# Tuning a nanobody against TrmB

The target is the sugar-specific transcriptional regulator TrmB from Haloferacales.

Target sequence: MQQTVPTIEVPGELNSPAAKLVYLYLTTHDGASITDLQDGLEMKKISLYSILGTLSKRGFVRQDEERYHIAN

Starting nanobody, numbered sequentially rather than by an antibody scheme: QVQLQESGGGLVAAGGSLRLSCAASGNISGLINMGWYRQAPGKERELVASIFSDGDTYYADSVKGRFTISRDNAKNTVYLAMASLKPEDTAVYYCAALLRVPVGGGSRRSRLVEYWGQGTQVTVSS

Predicted complex (target, then binder):
């Protein structure tokens, strides 16, 4: 019998596809450095920092040393 | 905790040149990048150029080959040399800085904080 698979929820107030991708990546990984995000999402550093700045301002992410995490 | 002061804007004829400056004061520990954004009337603010603390640079496609960003670390100042200016470059230009700032309470945690200047008008006449 097939059981339902848990879904990952992305906050609705994240409007851009790129912001949703960064958020989703962080929810499925145990933290990520800027280099991890660049490699995993194939995004340029300038774009990632823009997104991370917005996510941080809105309280969705935090940073522990070099690693970004979803905020508790 | 960080103030950004722009200068160098003005009126210039098409094909002309300007050099914008942005001096940062205050505690710039944790600086990730500094750069320039612009906003024309009725348009959203857009990134023009940025320089990272490691020297890496970024330019919007619309300004590549015409604008050059540079940094004088001794003065904590970033410059935007603008050449071959077009009427489409007319906008208010804002300096911005992105910093990693510790969160209070003694944690190793930090957050990203943006600081903005007040803007300087660049007008390119045809």
């Amino acid at each position: 019998m097939q059981q339902t698979v848990p879904t990952i929820e992305v906050p609705g107030e994240l409007n851009s596809p790129a912001a949703k991708l960064v958020y989703l990546y962080l929810t499925t990984h145990d933290g990520a450095s800027i280099t991890d995000l660049q490699d995993g999402l194939e995004m340029k550093k300038i774009s990632l920092y823009s997104i991370l700045g917005t996510l941080s301002k809105r309280g969705f992410v935090r940073q522990d040393e070099e690693r970004y995490h979803i905020a508790n | 905790q960080v103030q950004l002061q722009e200068s160098g804007g003005g009126l210039v004829a098409a094909g002309g040149s300007l050099r914008l400056s942005c001096a940062a004061s205050g505690n710039i520990s944790g600086l990730i990048n500094m750069g320039w954004y612009r906003q024309a009337p009725g348009k959203e603010r857009e990134l023009v150029a940025s320089i990272f603390s490691d020297g890496d640079t970024y330019y919007a496609d619309s300004v590549k080959g015409r604008f050059t960003i540079s940094r004088d670390n001794a003065k904590n100042t970033v410059y935007l040399a603008m050449a071959s200016l077009k009427p489409e470059d007319t906008a208010v230009y804002y300096c911005a800085a992105l910093l990693r700032v510790p969160v209070g309470g003694g944690s190793r945690r930090s957050r990203l904080v943006e600081y903005w200047g007040q803007g300087t008008q660049v007008t390119v006449s045809s």

All structures and outcomes here are computed predictions, and none has been tested experimentally.

## 1. Y58W/L98A

The binder's Y58, in CDR2, rests against target I46, while L98 in CDR3 lies against target Y49. For the Y58W/L98A variant, predicted affinity declines.

The mutant has no reliable binding pose, so its contacts are unknown. Tryptophan may fit poorly beside I46, or alanine may leave Y49 uncovered. The starting sequence remains the working design.

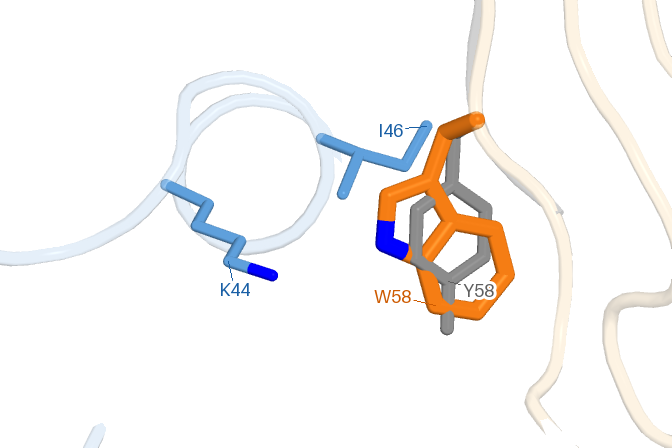
Y58W is overlaid on the earlier pose near target K44 and I46, with the old side chain gray, the new one orange and target residues blue. Only one of the repeated predictions is pictured each time, with dashes for its possible hydrogen bonds; the text goes by what most predictions agree on, which may be fewer bonds.

## 2. R100L/R108K

In CDR3, R100 leans on target Q63, and R108 forms salt bridges with target D64 and E65. In the model, R100L/R108K renders the binder less sticky toward the target.

No convincing complex emerges, and both mutations are dropped. Lysine keeps the charge but may span the acidic pair less well than arginine's broad tip, and leucine may be a poor neighbor for polar Q63.

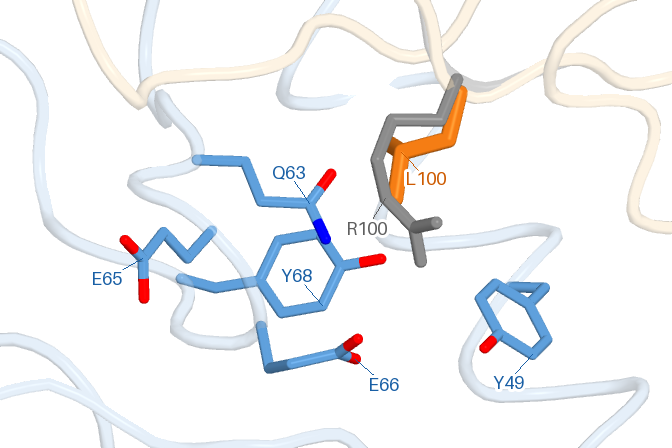
R100L is overlaid on the earlier pose among target Y49, Q63, E65, E66 and Y68.

## 3. F52E/R100Y

The ring of F52 in CDR2 nestles among target K45, I46 and Y49, while binder R100 touches target Q63. Here's what F52E/R100Y does to this binder: it lowers predicted affinity.

The mutant cannot be placed with confidence and is set aside. Glutamate could in principle pair with K45, but putting a charge into this largely hydrophobic patch probably costs more than it gains. The effect of R100Y cannot be separated out.

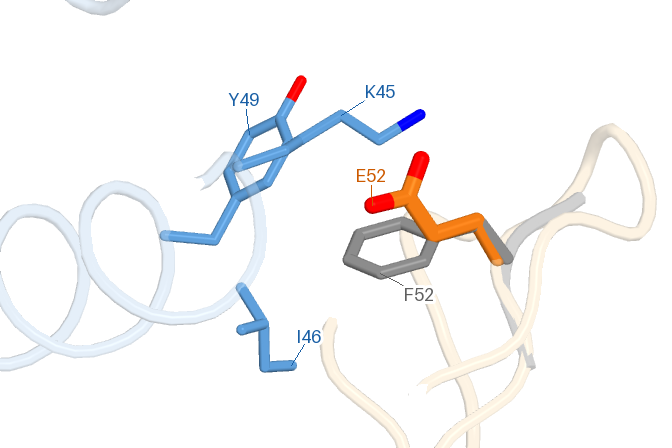
F52E is superimposed on the earlier pose beside target K45, I46 and Y49.

## 4. S50H/L98M

S50 in CDR2 only grazes target I46, and binder L98 contacts target Y49. If the binder takes on S50H/L98M, its engagement with the target is expected to be impaired.

The pose becomes uncertain. Histidine may be too bulky for serine's space, or flexible methionine may cover Y49 less neatly than leucine. The working design is unchanged.

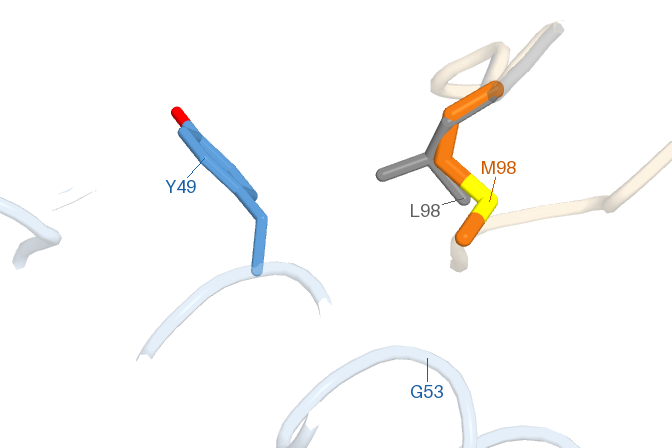
L98M is laid onto the earlier pose near target Y49 and G53.

## 5. V103I/R109E

In CDR3, V103 has no lasting contact with the target, while R109 presses against target R62, positive charge beside positive charge. For the V103I/R109E variant, predicted affinity improves.

Both I103 and E109 lie against R62. Elsewhere, binder L112 gains packing against target S56, and binder S110 loses a hydrogen bond to target Q63 but keeps their backbone pairing. Relief of charge repulsion is a plausible cause, though isoleucine's extra reach may also help. This mutant becomes the working design.

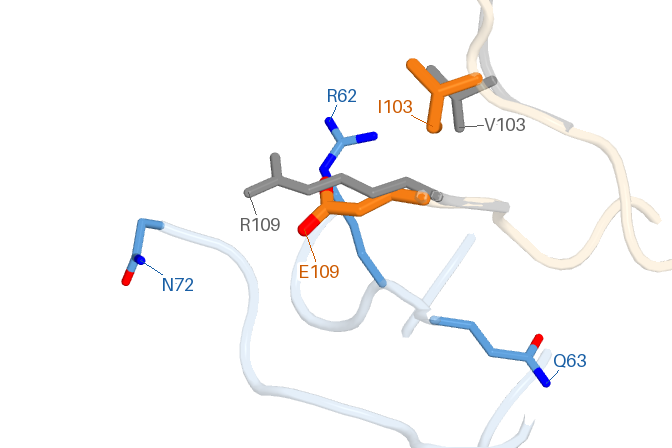
R109E and V103I appear with target R62, Q63 and N72.

## 6. D56E/S110P

D56 in CDR2 makes a salt bridge with target K45. S110 in CDR3 hydrogen-bonds, backbone to backbone, with Q63 on a target strand. D56E/S110P is predicted to render the binder far less sticky.

There is no dependable pose, and the pair is discarded. Proline lacks an amide hydrogen and restricts the backbone, so it could disrupt the strand pairing. The longer glutamate might also misalign the salt bridge.

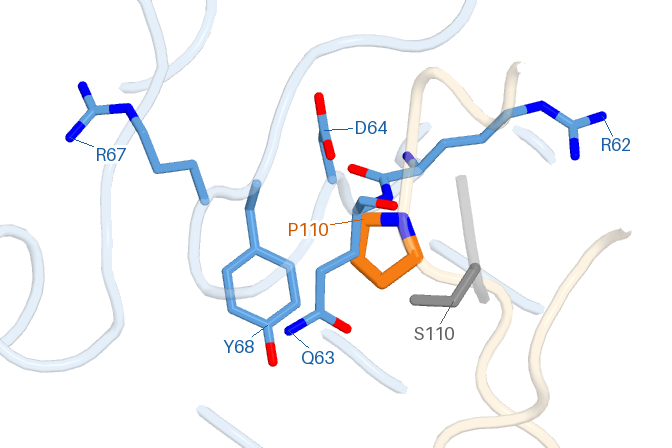
S110P is overlaid on the earlier pose near target R62, Q63 and D64.

## 7. F52L/L98I

Binder F52 covers target K45, I46 and Y49, and binder L98 also meets Y49. Here's what F52L/L98I does in the model: it sharply lowers affinity.

The new contacts cannot be assigned reliably. Both replacements are hydrophobic, which suggests that shape matters too: leucine lacks the flat ring, and isoleucine branches closer to the backbone. Neither is kept.

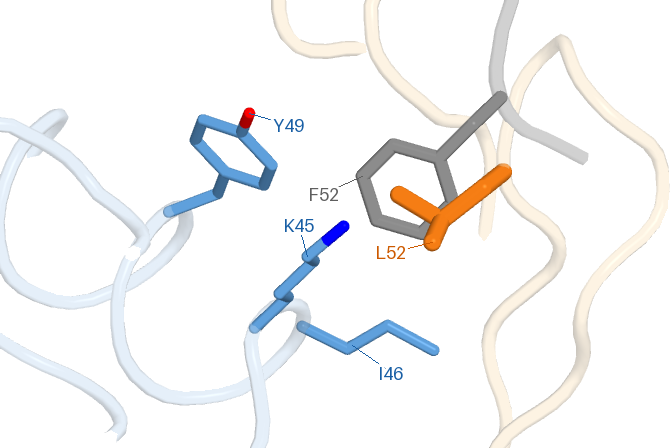
F52L is shown with target K45, I46 and Y49.

## 8. E109R/S110G

Binder E109, which touches target R62, reverts to arginine, while S110, the backbone partner of target Q63, loses its side chain. If the binder takes on E109R/S110G, its predicted engagement is severely impaired.

The model settles on no clear arrangement. Arginine probably restores the repulsion with R62, and glycine may loosen the segment that pairs with Q63. The working design keeps E109 and S110.

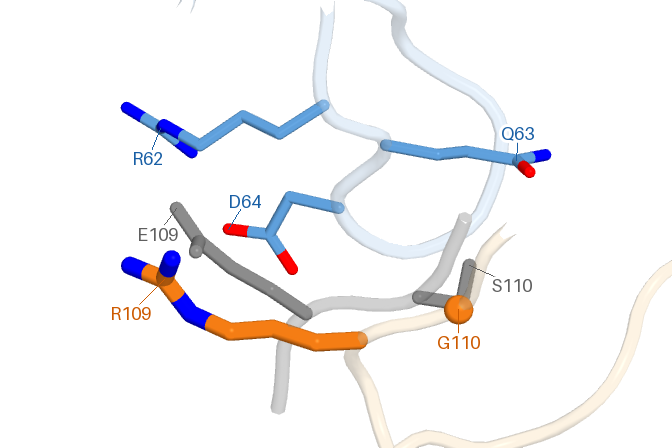
E109R and S110G appear beside target R62, Q63 and D64.

## 9. R108H/S110Q

Binder R108 pairs with the charges of target D64 and E65, close to where binder S110 holds the backbone of target Q63. For the R108H/S110Q variant, computed affinity falls steeply.

No trustworthy pose results, and the mutant is dropped. Histidine is shorter than arginine and mostly neutral, so it probably cannot maintain the salt bridges. Glutamine may also crowd the strand.

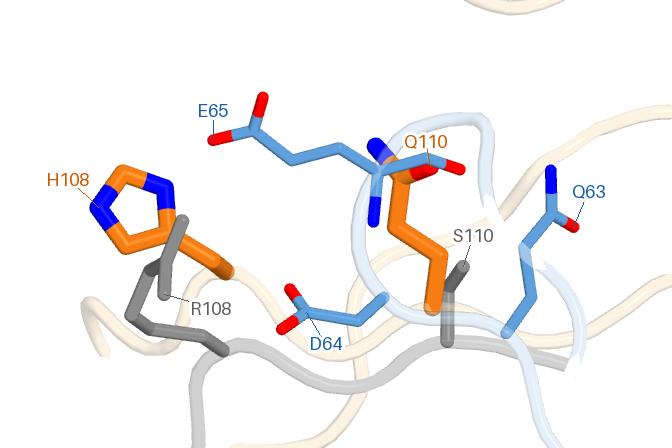
R108H and S110Q are shown with target Q63, D64 and E65.

## 10. I32V/Y58L

I32 in CDR1 touches target Y49, and binder Y58 covers target I46. In the model, I32V/Y58L leaves the binder much less sticky.

Its position on the target is unresolved. Both mutations shrink side chains facing the same target helix, so looser packing is a reasonable guess, though either could be responsible. Neither carries forward.

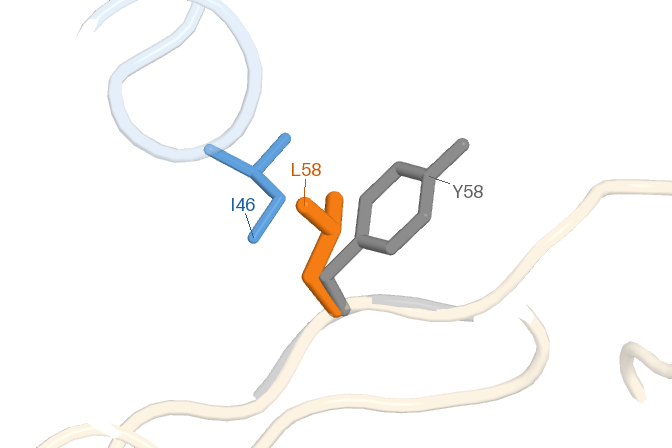
Y58L is superimposed on the earlier pose next to target I46.

## 11. S110F/L112R

Binder S110 pairs with target Q63. Further along CDR3, L112 sits among target L52, G53, S56 and Y68, and its backbone hydrogen-bonds to S56. Here's what S110F/L112R is predicted to do: it greatly lowers affinity.

The complex is too uncertain to interpret, and the working design stands. Arginine would push a long, charged group into a spot that seems suited to leucine, while phenylalanine may obstruct the backbone pairing.

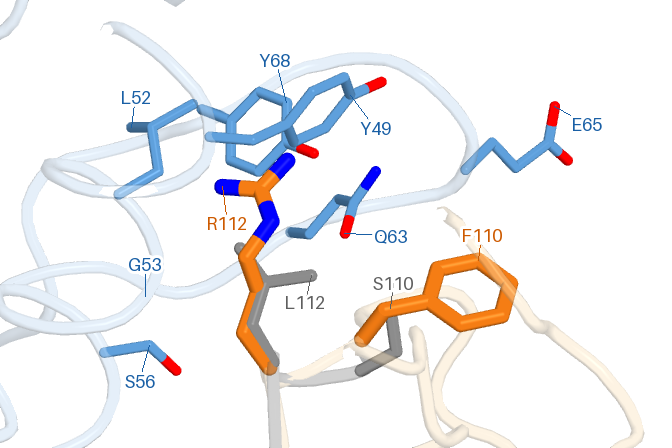
L112R and S110F are overlaid on the earlier pose, with target residues including L52, G53, S56, Q63 and Y68.

## 12. N33L/R100K

N33 in CDR1 just brushes target I46, while binder R100 lies against target Q63 and hydrogen-bonds to it. If the binder takes on N33L/R100K, its engagement is expected to be enhanced.

L33 now joins the side chains around target Y49. K100 still touches Q63, and it forms a hydrogen bond to the backbone of target E65 and a salt bridge with target E66. The gain could come from better hydrophobic coverage, the new polar contacts or both. The working design adopts both mutations.

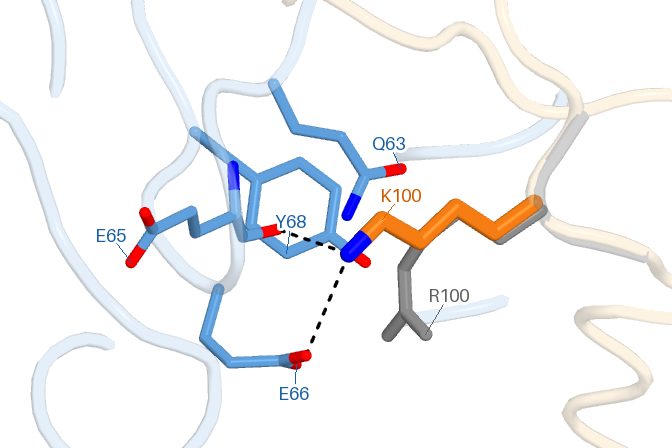
R100K appears with target Q63, E65, E66 and Y68.

## 13. K100G/G104S

Binder K100 reaches target Q63, E65 and E66, whereas G104, also in CDR3, has no consistent target partner. For the K100G/G104S variant, predicted affinity rises.

G100 scarcely reaches Q63, the lysine's polar contacts are gone, and S104 makes no stable contact. Binder L112 does gain packing against Q63, but the contacts do not really explain the result. Perhaps moving a glycine lets the loop settle more comfortably. This mutant is the new working design.

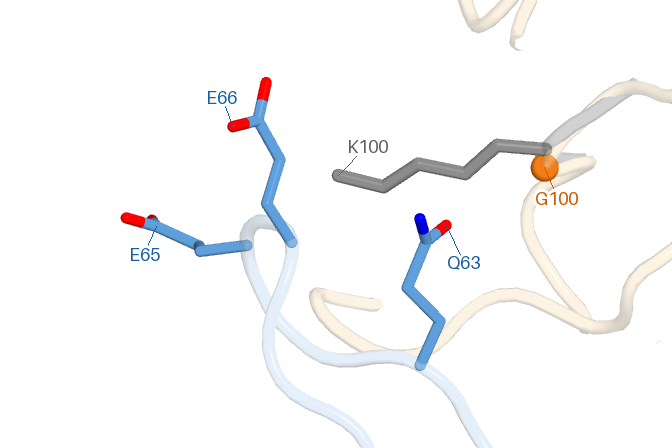
K100G is shown beside target Q63, E65 and E66.

## 14. L33Y/E109N

Binder L33 rests on target Y49, and in the current working design E109 hydrogen-bonds to target H69. L33Y/E109N renders the modelled binder far less sticky.

Y33 touches target I46 as well as Y49, while N109 leaves H69 to lie against target R62 and hydrogen-bond to it. Meanwhile, binder I103 loses its packing with R62, as does binder R108 with target D64. Removing the negative charge may unsettle CDR3, or the larger tyrosine may shift the binder. Despite its new contacts, the mutant is not kept.

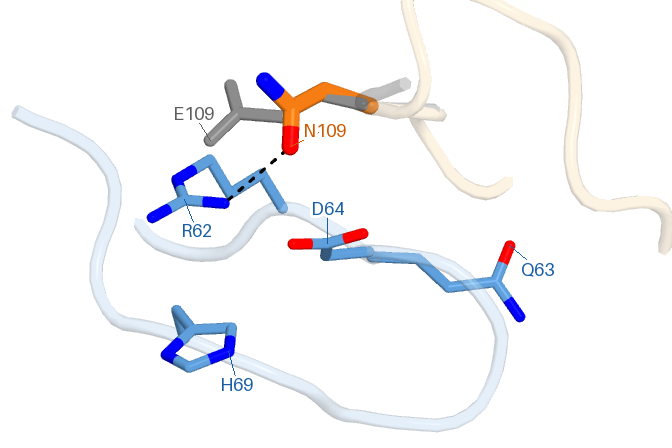
E109N appears with target R62, Q63, D64 and H69.

## 15. Y58F/L112P

Binder Y58 contacts target I46. Binder L112 is tucked among target L52, G53, S56, Q63 and Y68, with its backbone bonded to S56. Here's what Y58F/L112P does to computed affinity: it cuts it drastically.

No credible pose is found, and the pair is dropped. Proline is the likelier culprit, since it shortens the side chain's reach and could break the backbone hydrogen bond. Y58F removes only a hydroxyl, but it is not tested alone.

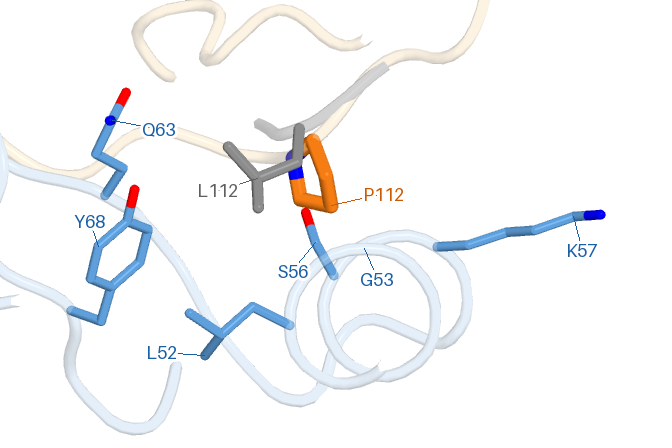
L112P is laid onto the earlier pose among target L52, G53, S56, K57, Q63 and Y68.

## 16. F52N/R111H

Binder F52 lies across target K45, I46 and Y49, while R111 in CDR3 holds a positive charge near target R62. If the binder takes on F52N/R111H, its engagement is predicted to be strongly impaired.

The binding geometry is unclear. Histidine might ease the repulsion, but any benefit is probably outweighed by trading an aromatic ring for small, polar asparagine. The working design stays as it is.

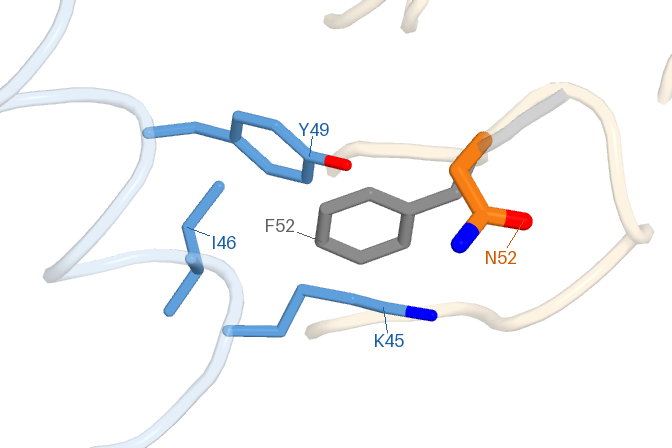
F52N is overlaid on the earlier pose beside target K45, I46 and Y49.

## What TrmB wants from a binder

The best design is mutant 13, which carries N33L/R100G/V103I/G104S/R109E relative to the start. Its predicted binding is far better than the starting nanobody's, and its interface is modelled with confidence.

Final sequence: QVQLQESGGGLVAAGGSLRLSCAASGNISGLILMGWYRQAPGKERELVASIFSDGDTYYADSVKGRFTISRDNAKNTVYLAMASLKPEDTAVYYCAALLGVPISGGSRESRLVEYWGQGTQVTVSS

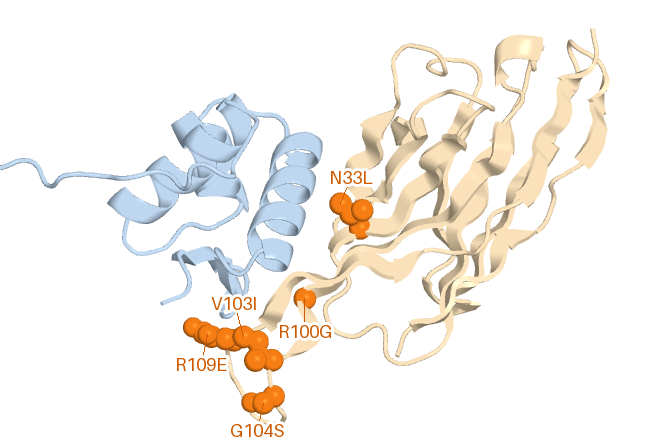
The final complex has the target in pale blue and the binder in pale orange, with side chains that differ from the start as orange spheres.

Every mutant changes two positions, so preferences for single residues are inferences. On the target helix bearing K45, I46 and Y49, the predictions favor a closely fitted hydrophobic surface. The binder supplies aromatic F52 and Y58, aliphatic I32, L33 and L98, and framework L47. Alongside them, acidic D54 and D56 pair with target K45.

In CDR3, the predictions favor arginine at 108 for target D64 and E65, a small serine at 110 with its backbone paired to target Q63, and leucine at 112 between the target's helix and strands. Near target R62 and H69, they favor isoleucine at 103 together with glutamate at 109. Binder position 100 needs neither a long side chain nor a salt bridge, at least alongside S104.

The predictions argue against losing the rings at binder positions 52 and 58, reshaping L98, restoring a positive charge at 109, placing proline, glycine or bulky residues at 110, and placing proline or arginine at 112. They favor preserving the hydrophobic fit and backbone hydrogen bonds while adjusting charge and packing around them.